# A minibinder for a Verrucomicrobiota protein of the sigma-70, region 4 family

Target sequence: MVVLEDQLLLRDLLSSLAVTIPGIMVVGEALEGREALKLCEEEKPDIVMFEMYLPGLNGIEILRQYSPKNPGTRFIAISANFTPDSIRELLELGCHGIVSKSSSAAKLKEGLREVKSGSGYLCPICASLLRESHLVGSAVAKKKNRLSNREREVLQAVAEGFSTKQIAEMLEVSVKTIEAHRANLMKKLDARSAVELTRCAFELGIIELPGQSKPAAYTMPT

Starting minibinder: RTKEEIGQAVVDEYERSRDGENNERIKQALRWLGELFDPIEEAAANITDDSIPEAIEVLREELAAQ

Backbone model:
Amino acid sequence: MVVLEDQLLLRDLLSSLAVTIPGIMVVGEALEGREALKLCEEEKPDIVMFEMYLPGLNGIEILRQYSPKNPGTRFIAISANFTPDSIRELLELGCHGIVSKSSSAAKLKEGLREVKSGSGYLCPICASLLRESHLVGSAVAKKKNRLSNREREVLQAVAEGFSTKQIAEMLEVSVKTIEAHRANLMKKLDARSAVELTRCAFELGIIELPGQSKPAAYTMPT
Amino acid sequence: RTKEEIGQAVVDEYERSRDGENNERIKQALRWLGELFDPIEEAAANITDDSIPEAIEVLREELAAQ
């Protein structure tokens, strides 16, 4: 399996807990989402344990982009900040396990054993959140689904404070291509500035609120 | 990475912490670390912001015994 977690301390704990389960070997680890996607492509793991929110490329985008090409790979999502919409999206994308970071090590290991055996796992906290969501519809999911994979990647990078040049380097495309994506995002989201795009990214659940999450492995470029 | 190296990293994170900014991460780390270290399991079971210093001291003592 691989472990994708932006907080180094928690990544190391997750890896140490995972290897206590017979038959599990951690073959790779990543702190950043673009690196994490490359790691998955290189290692072809049976199990991907991932944080939903990763610098550069969110873990849910790795699930969305990697899973259709790799049907034998099982995914277990871990986050402190699941919402009913994020849980539904994970389930729609075929995520096998969903575990809150508020869970004990025992619940985390239970989830990992279930996913390893080919079963699904939804921790009690996330199960309760999902049941409550049947009372409320969401326009956010419709708006997010109108964006292409590349547009979501660019929106995340803009919200993380990367320049157009930096985004072009990260995604290995021209600056002009990124400018076109930004223009399309502004049109689709009715946004007039990078500040407004960042607000849209928060409303769509692409980023967490400033001051609520910490960049663990990343220094935000100027 | 050994459990002792991870334990030391938790102590180091606590010592770098300012105004409790890392308390949630430290509590989560201590809860999970309790599965790897028997002496801290009890201190970590019902960890709160106020009990973090005590749990860290138990961890320091265990690491020093290694």

Every structure and binding outcome described here came from a computed prediction, and none was measured.

## The binder's loop and two interface helices

Consider the binder substitution Glu21→Gln, made in round 1. Relative to the starting design, predicted affinity was essentially neither raised nor lowered. Neither side chain made lasting contact with the target from this loop position, so the charge apparently mattered little. The starting design remained the parent sequence, the best so far and the basis for the next round.

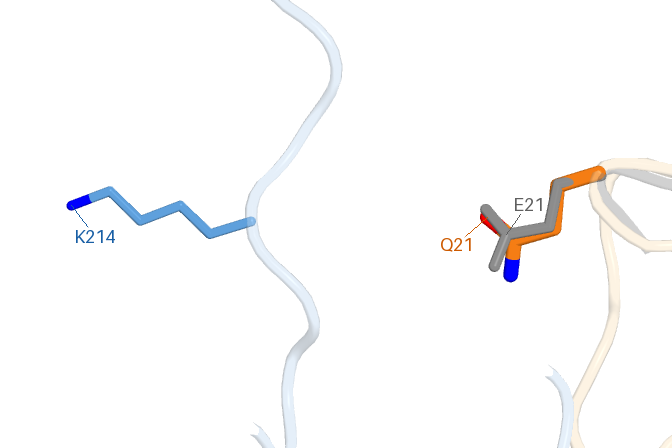
Glu21→Gln is shown with target Lys214, with the old side chain in gray, the new one in orange and the target in blue. The close-ups each come from a single predicted structure, whose polar contacts are dashed; some don't hold up in repeat predictions, and the text doesn't count them.

In round 2, the predicted effect of Arg25→Leu was stronger binding. Arg25, in helix 2, had lain against target Gln7 and Leu10 and formed a hydrogen bond to Gln7. Leucine kept both neighbors without that bond, suggesting that a nonpolar side chain suited the surface around target Leu10 better than a charged one. Leu25 was carried forward.

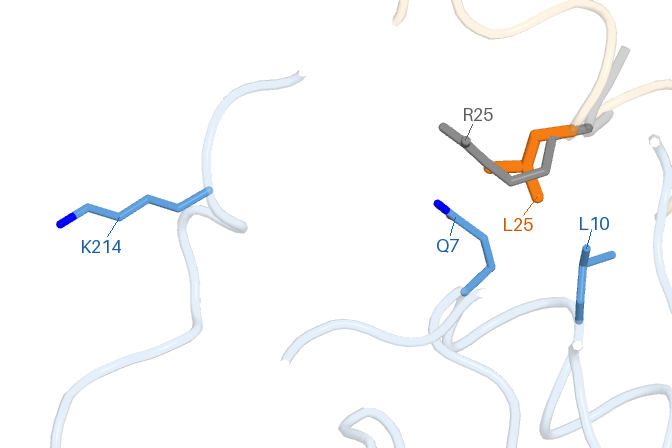
Arg25→Leu is shown with target Gln7, Leu10 and Lys214.

Val10→Ile, in round 3, probably left the binder holding the target about as tightly, according to the prediction. Both branched side chains reached from helix 1 to target Leu9, and the extra carbon found no new partner. Valine was retained.

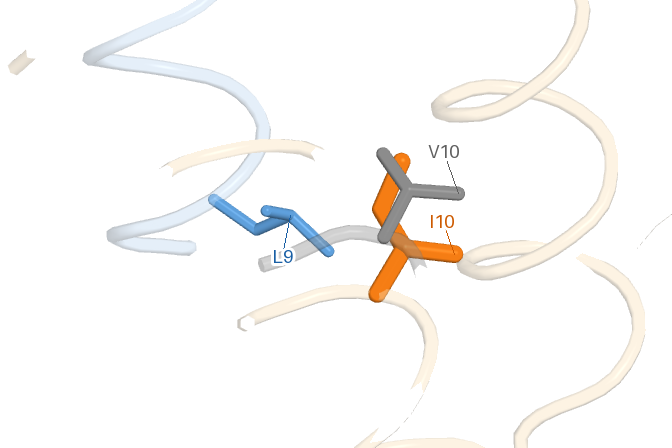
Val10→Ile is shown with target Leu9.

Round 4 introduced Glu35→Asp, and computed affinity stayed level with that of the parent sequence. The shorter acid, in helix 2, still touched target Leu17 and Ala105 and kept the salt bridge to target Lys109, though it no longer packed against that lysine. Binder Leu36 also lost contact with target Ser16. Either acid seemed adequate, and Glu35 stayed.

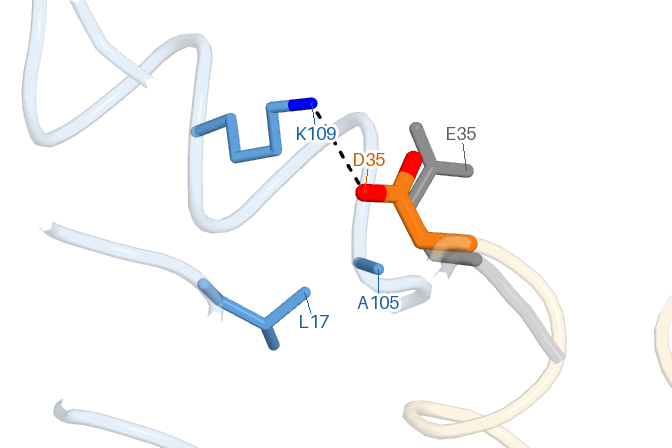
Glu35→Asp is shown with target Leu17, Ala105 and Lys109.

## The target's leucine-rich helical face

The expected effect of Ile6→Arg with Ala29→Val, in round 5, was far weaker binding. Ile6 in helix 1 had rested on target Asp12 and Leu13, and Ala29 in helix 2 on target Leu9. The variant could not be placed reliably on the target, so its contacts were unknown. A charge beside target Leu13 or crowding by valine could have been responsible, and both substitutions were dropped.

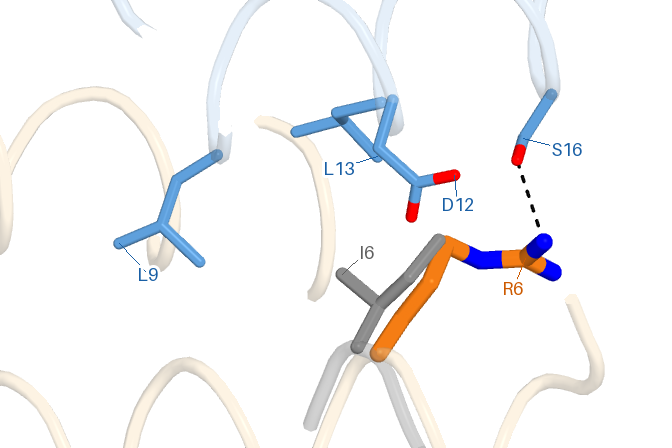
Ile6→Arg is shown with target Leu9, Asp12, Leu13 and Ser16.

In round 6, Arg1→Met and Leu33→Ala left the modelled binder holding less tightly. At the N-terminus, methionine still touched target Asp12 but could not reproduce arginine's salt bridge. In helix 2, alanine scarcely reached target Leu13, against which leucine had packed. Binder Gln28 also lost its hydrogen bond to the target Lys101 backbone, and binder Leu36 its contact with target Ser16. Either substitution could have caused the decline, and neither was kept.

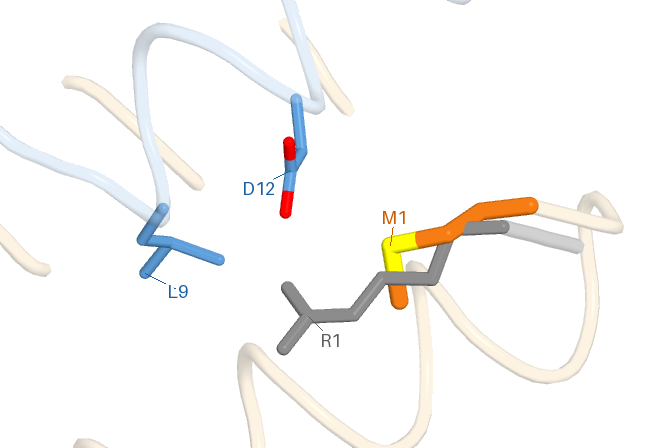
Arg1→Met is shown with target Leu9 and Asp12.

Consider Gln28→Thr with Ala29→Trp, the helix 2 pair of round 7. Relative to the parent sequence, predicted affinity was lowered. Glutamine had packed against target Leu10 and Lys101 and bonded to the latter's backbone, whereas threonine only grazed them. Tryptophan extended from target Leu9 to Leu10. Binder Ala9 and Arg31 gained contacts with target Leu9 and Ser102, respectively, while binder Leu36 left target Ser16. The bulky ring may have shifted how the binder sat, though its effect was not isolated. The pair was set aside.

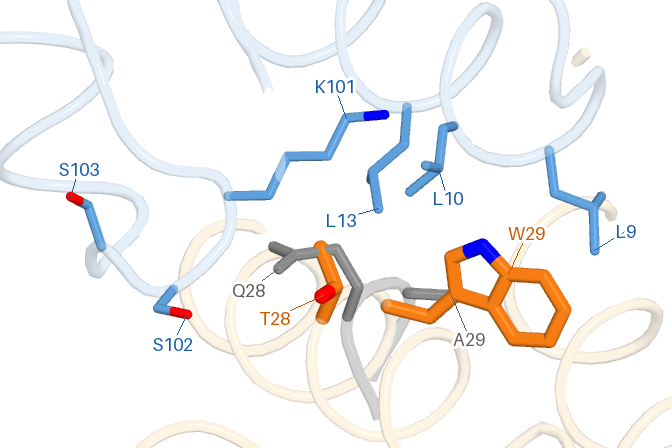
Gln28→Thr and Ala29→Trp are shown with target Leu9, Leu10, Leu13, Lys101, Ser102 and Ser103.

In round 8, the computed effect of Ile6→Leu with Trp32→Leu was stronger binding. Position 6 kept its partners, target Asp12 and Leu13. Trp32, in helix 2, had spanned target Leu10, Leu14, Leu17, Lys101, Ala105 and Leu108 and formed a hydrogen bond to the target Ser103 backbone. Its replacement settled on target Leu13 and Leu14, and binder Gln28 lost its backbone bond to target Lys101.

A broader set of contacts was therefore not necessarily a better one. Leucine may have fitted more easily among the target's leucines, and it also favors helices more than isoleucine does, so either substitution could have contributed. Both entered the parent sequence.

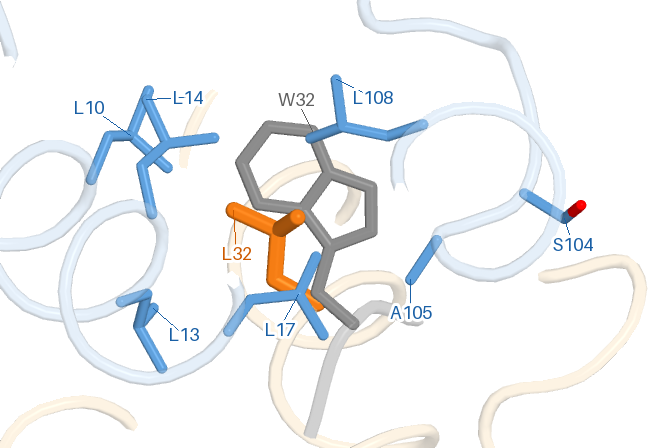
Trp32→Leu is shown with target residues including Leu10, Leu13, Leu14 and Leu17.

Leu6→Lys and Ala29→Trp, in round 9, were predicted to leave the binder attached far less tightly. Lysine kept leucine's partners, added target Leu9, and formed hydrogen bonds to target Ser16 and the Asp12 backbone. Tryptophan covered target Leu9, Leu10 and Leu13, and binder Ala9 gained target Leu9. However, binder Glu13, Leu25 and Leu36 lost their respective contacts with target Leu9, Leu10 and Leu17. The new interactions plausibly failed to repay the disturbed packing and the cost of a charge near nonpolar surface. Neither substitution was retained.

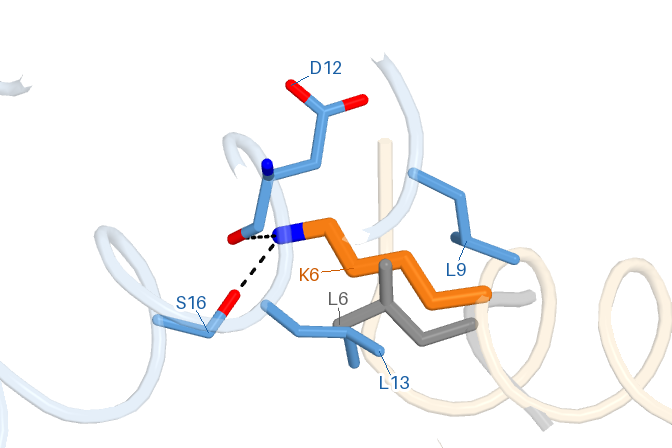
Leu6→Lys is shown with target Leu9, Asp12, Leu13 and Ser16.

Round 10 combined Leu32→Asp with Leu33→Phe, and predicted affinity fell far below that of the parent sequence. Both leucines had touched target Leu13, with binder Leu32 also reaching target Leu14. No dependable bound arrangement emerged for the variant. Burying a carboxylate among leucines is generally costly, but the larger phenylalanine could also have interfered. Both leucines stayed.

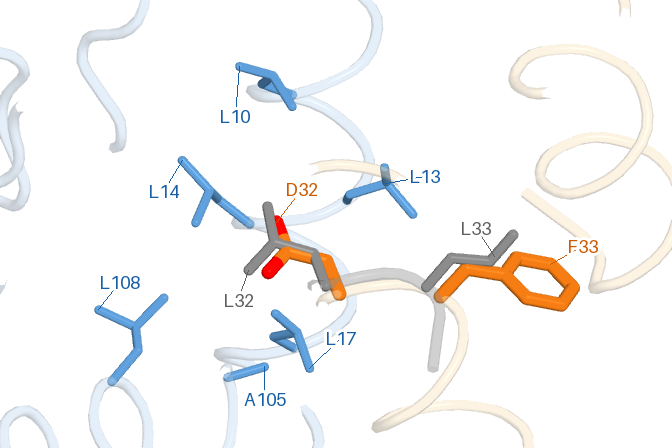
Leu32→Asp and Leu33→Phe are shown with target Leu10, Leu13, Leu14, Leu17, Ala105 and Leu108.

The modelled effect of Ala9→Ile with Leu32→Val, in round 11, was weaker binding. Isoleucine in helix 1 packed against target Leu9, which alanine had only brushed. Valine kept target Leu13 but exchanged Leu14 for Leu17. Binder Glu35 gained target Ala106, while binder Arg1, Glu13 and Leu25 lost packing against target Asp12, Leu9 and Leu10, respectively. Enlarging one side chain and shortening another may have unsettled the fit, and the pair was discarded.

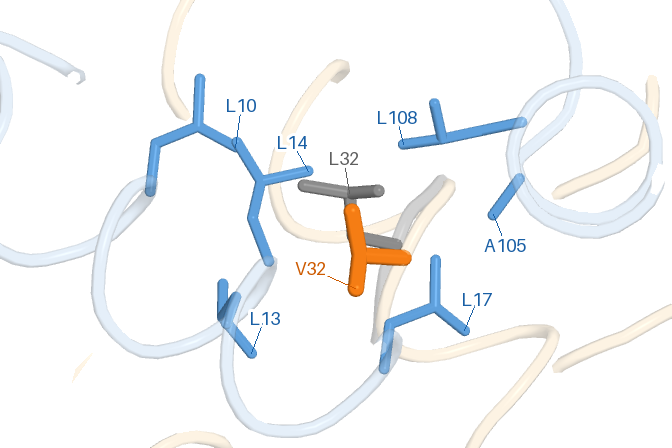
Leu32→Val is shown with target residues including Leu13, Leu14 and Leu17.

In round 12, Arg16→Ser and Leu33→Phe left the binder with a far weaker predicted hold. Binder position 16, in helix 1, had no persistent target contact in either form. Phenylalanine touched target Leu13 as leucine had, and binder Glu35 gained target Ala106. These contacts did not explain so large a decline. Phe33 was the more direct suspect because it lay in the interface, although serine could have destabilized helix 1. The parent sequence was unchanged.

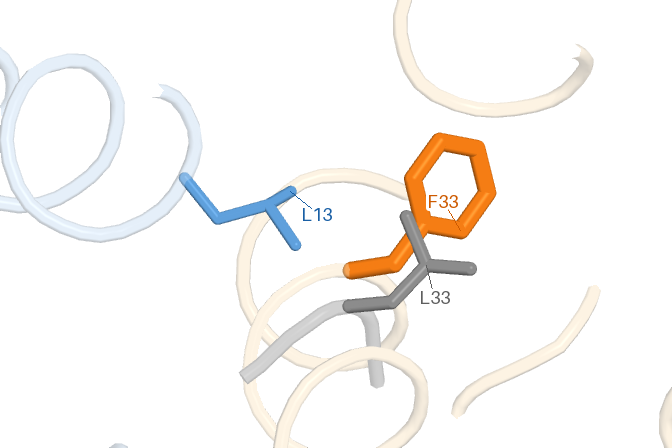
Leu33→Phe is shown with target Leu13.

## The polar rim and adjoining hydrophobic surface

Consider Arg1→Leu, in round 13. Computed affinity was about that of the parent sequence. Leucine stayed against target Asp12 without the salt bridge, suggesting that this ion pair contributed little and that Leu33→Ala was the likelier cause of the decline in round 6. Arg1 was retained.

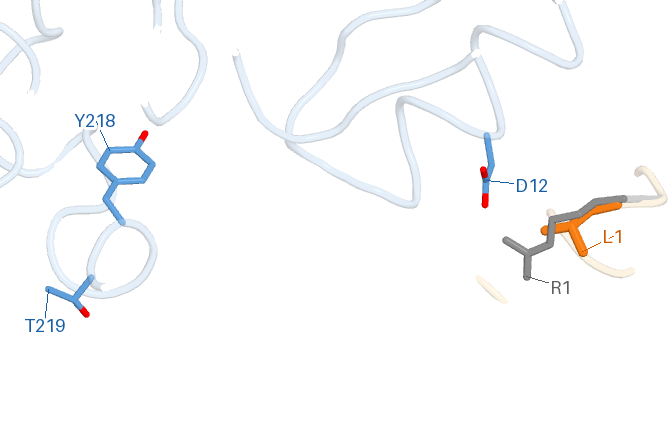
Arg1→Leu is shown with target Asp12, Tyr218 and Thr219.

In round 14, the predicted effect of Arg31→Phe with Leu32→Phe was far weaker binding. Arg31, in helix 2, had bonded to the target Lys101 backbone and lain against target Ser102, whereas Phe31 merely skimmed target Ala105. Phe32 kept target Leu14 and reached Leu10, Leu17 and Ala105 but gave up Leu13. Binder Arg1 also stopped packing against target Asp12. The lost hydrogen bond, an awkward aromatic fit, or both could have been responsible, and neither substitution was kept.

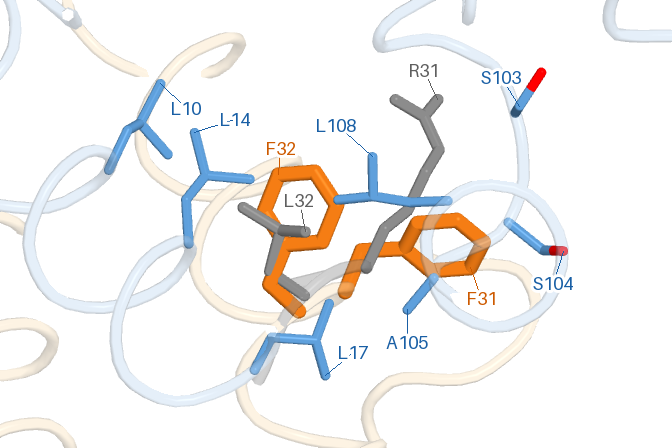
Arg31→Phe and Leu32→Phe are shown with target residues including Leu10, Leu14, Leu17 and Ala105.

Glu35→Leu, in round 15, left the modelled binder holding less tightly. Leucine preserved the packing against target Leu17, Ala105 and Lys109 but removed the salt bridge to that lysine. Binder Arg1 and Leu36 also lost packing against target Asp12 and Ser16, respectively. Since aspartate had been tolerated, the negative charge appeared to be the useful feature, and Glu35 remained.

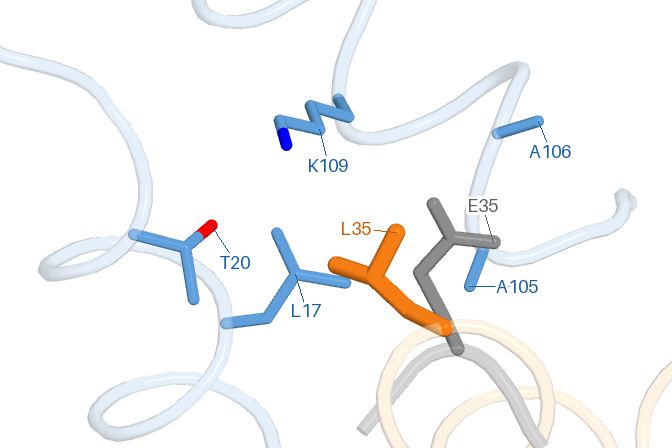
Glu35→Leu is shown with target Leu17, Thr20, Ala105, Ala106 and Lys109.

Round 16 introduced Gln28→Asp, which neither raised nor lowered predicted affinity appreciably. Both residues lay against target Leu10 and Lys101, and aspartate formed no salt bridge with the lysine. Binder Glu35 gained contact with target Ala106. Glutamine's hydrogen bond was already absent from the parent sequence, perhaps leaving little to lose. The substitution was not adopted.

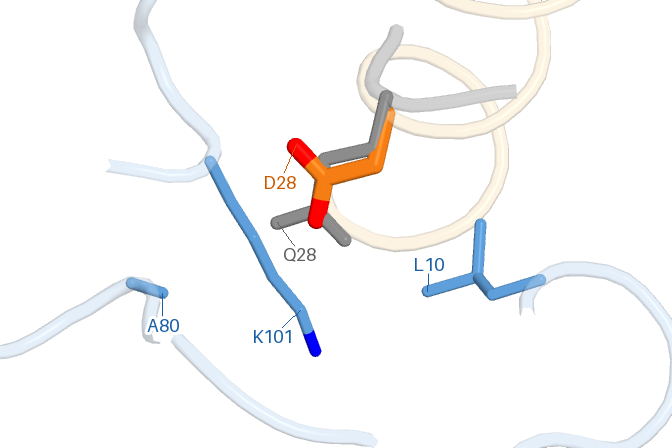
Gln28→Asp is shown with target Leu10, Ala80 and Lys101.

The expected effect of Gln28→Thr with Leu36→Phe, in round 17, was stronger binding. Threonine maintained contact with target Leu10 and Lys101. Farther along helix 2, phenylalanine kept target Ser16 and exchanged target Leu17 for Thr20, while binder Glu35 lost target Ala105. The ring may have covered this edge of the site more effectively, but neither substitution was tested alone. Both were kept.

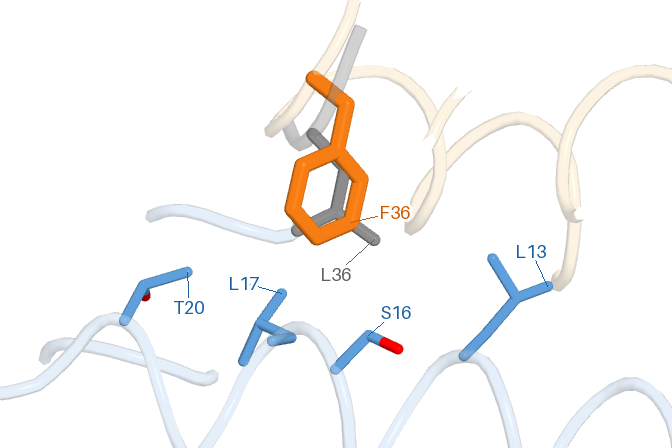
Leu36→Phe is shown with target Leu13, Ser16, Leu17 and Thr20.

## The interface as a whole

The best design came from round 17 and was predicted to bind far better than the start. It carried Ile6→Leu, Arg25→Leu, Gln28→Thr, Trp32→Leu and Leu36→Phe.

Final minibinder: RTKEELGQAVVDEYERSRDGENNELIKTALRLLGEFFDPIEEAAANITDDSIPEAIEVLREELAAQ

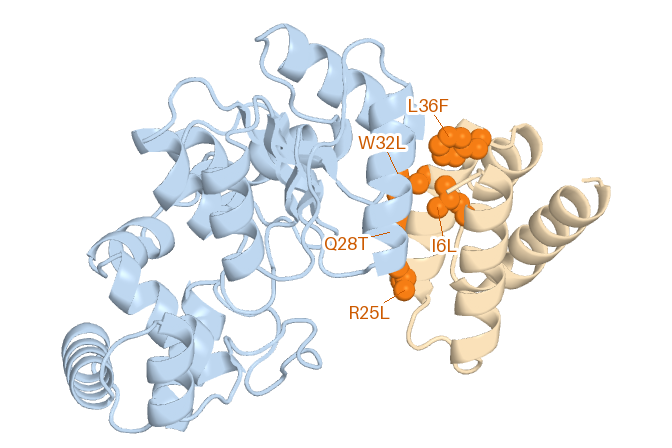
The final complex is shown with the target in pale blue, the binder in pale orange and the side chains that differ from the start as orange spheres.

The predictions favored covering target Leu9, Leu10, Leu13 and Leu14 with aliphatic side chains: leucine at binder positions 6, 25, 32 and 33, valine or isoleucine at 10, and a small alanine at 29. Among the gains, only that from Leu25 was isolated.

Around this core, they favored an acid at binder position 35 facing target Lys109, and Phe36 against target Ser16 and Thr20 in combination with Thr28. The best design also kept Arg31 bonded to the target Lys101 backbone. Binder positions 1, 21 and 28 tolerated changes of charge.

The predictions argued against replacing the acid at binder position 35 with leucine. Less certainly, because the evidence came from paired substitutions, they disfavored positive charge at 6, larger residues at 29, phenylalanine at 31, 32 or 33, aspartate or valine at 32, and alanine at 33.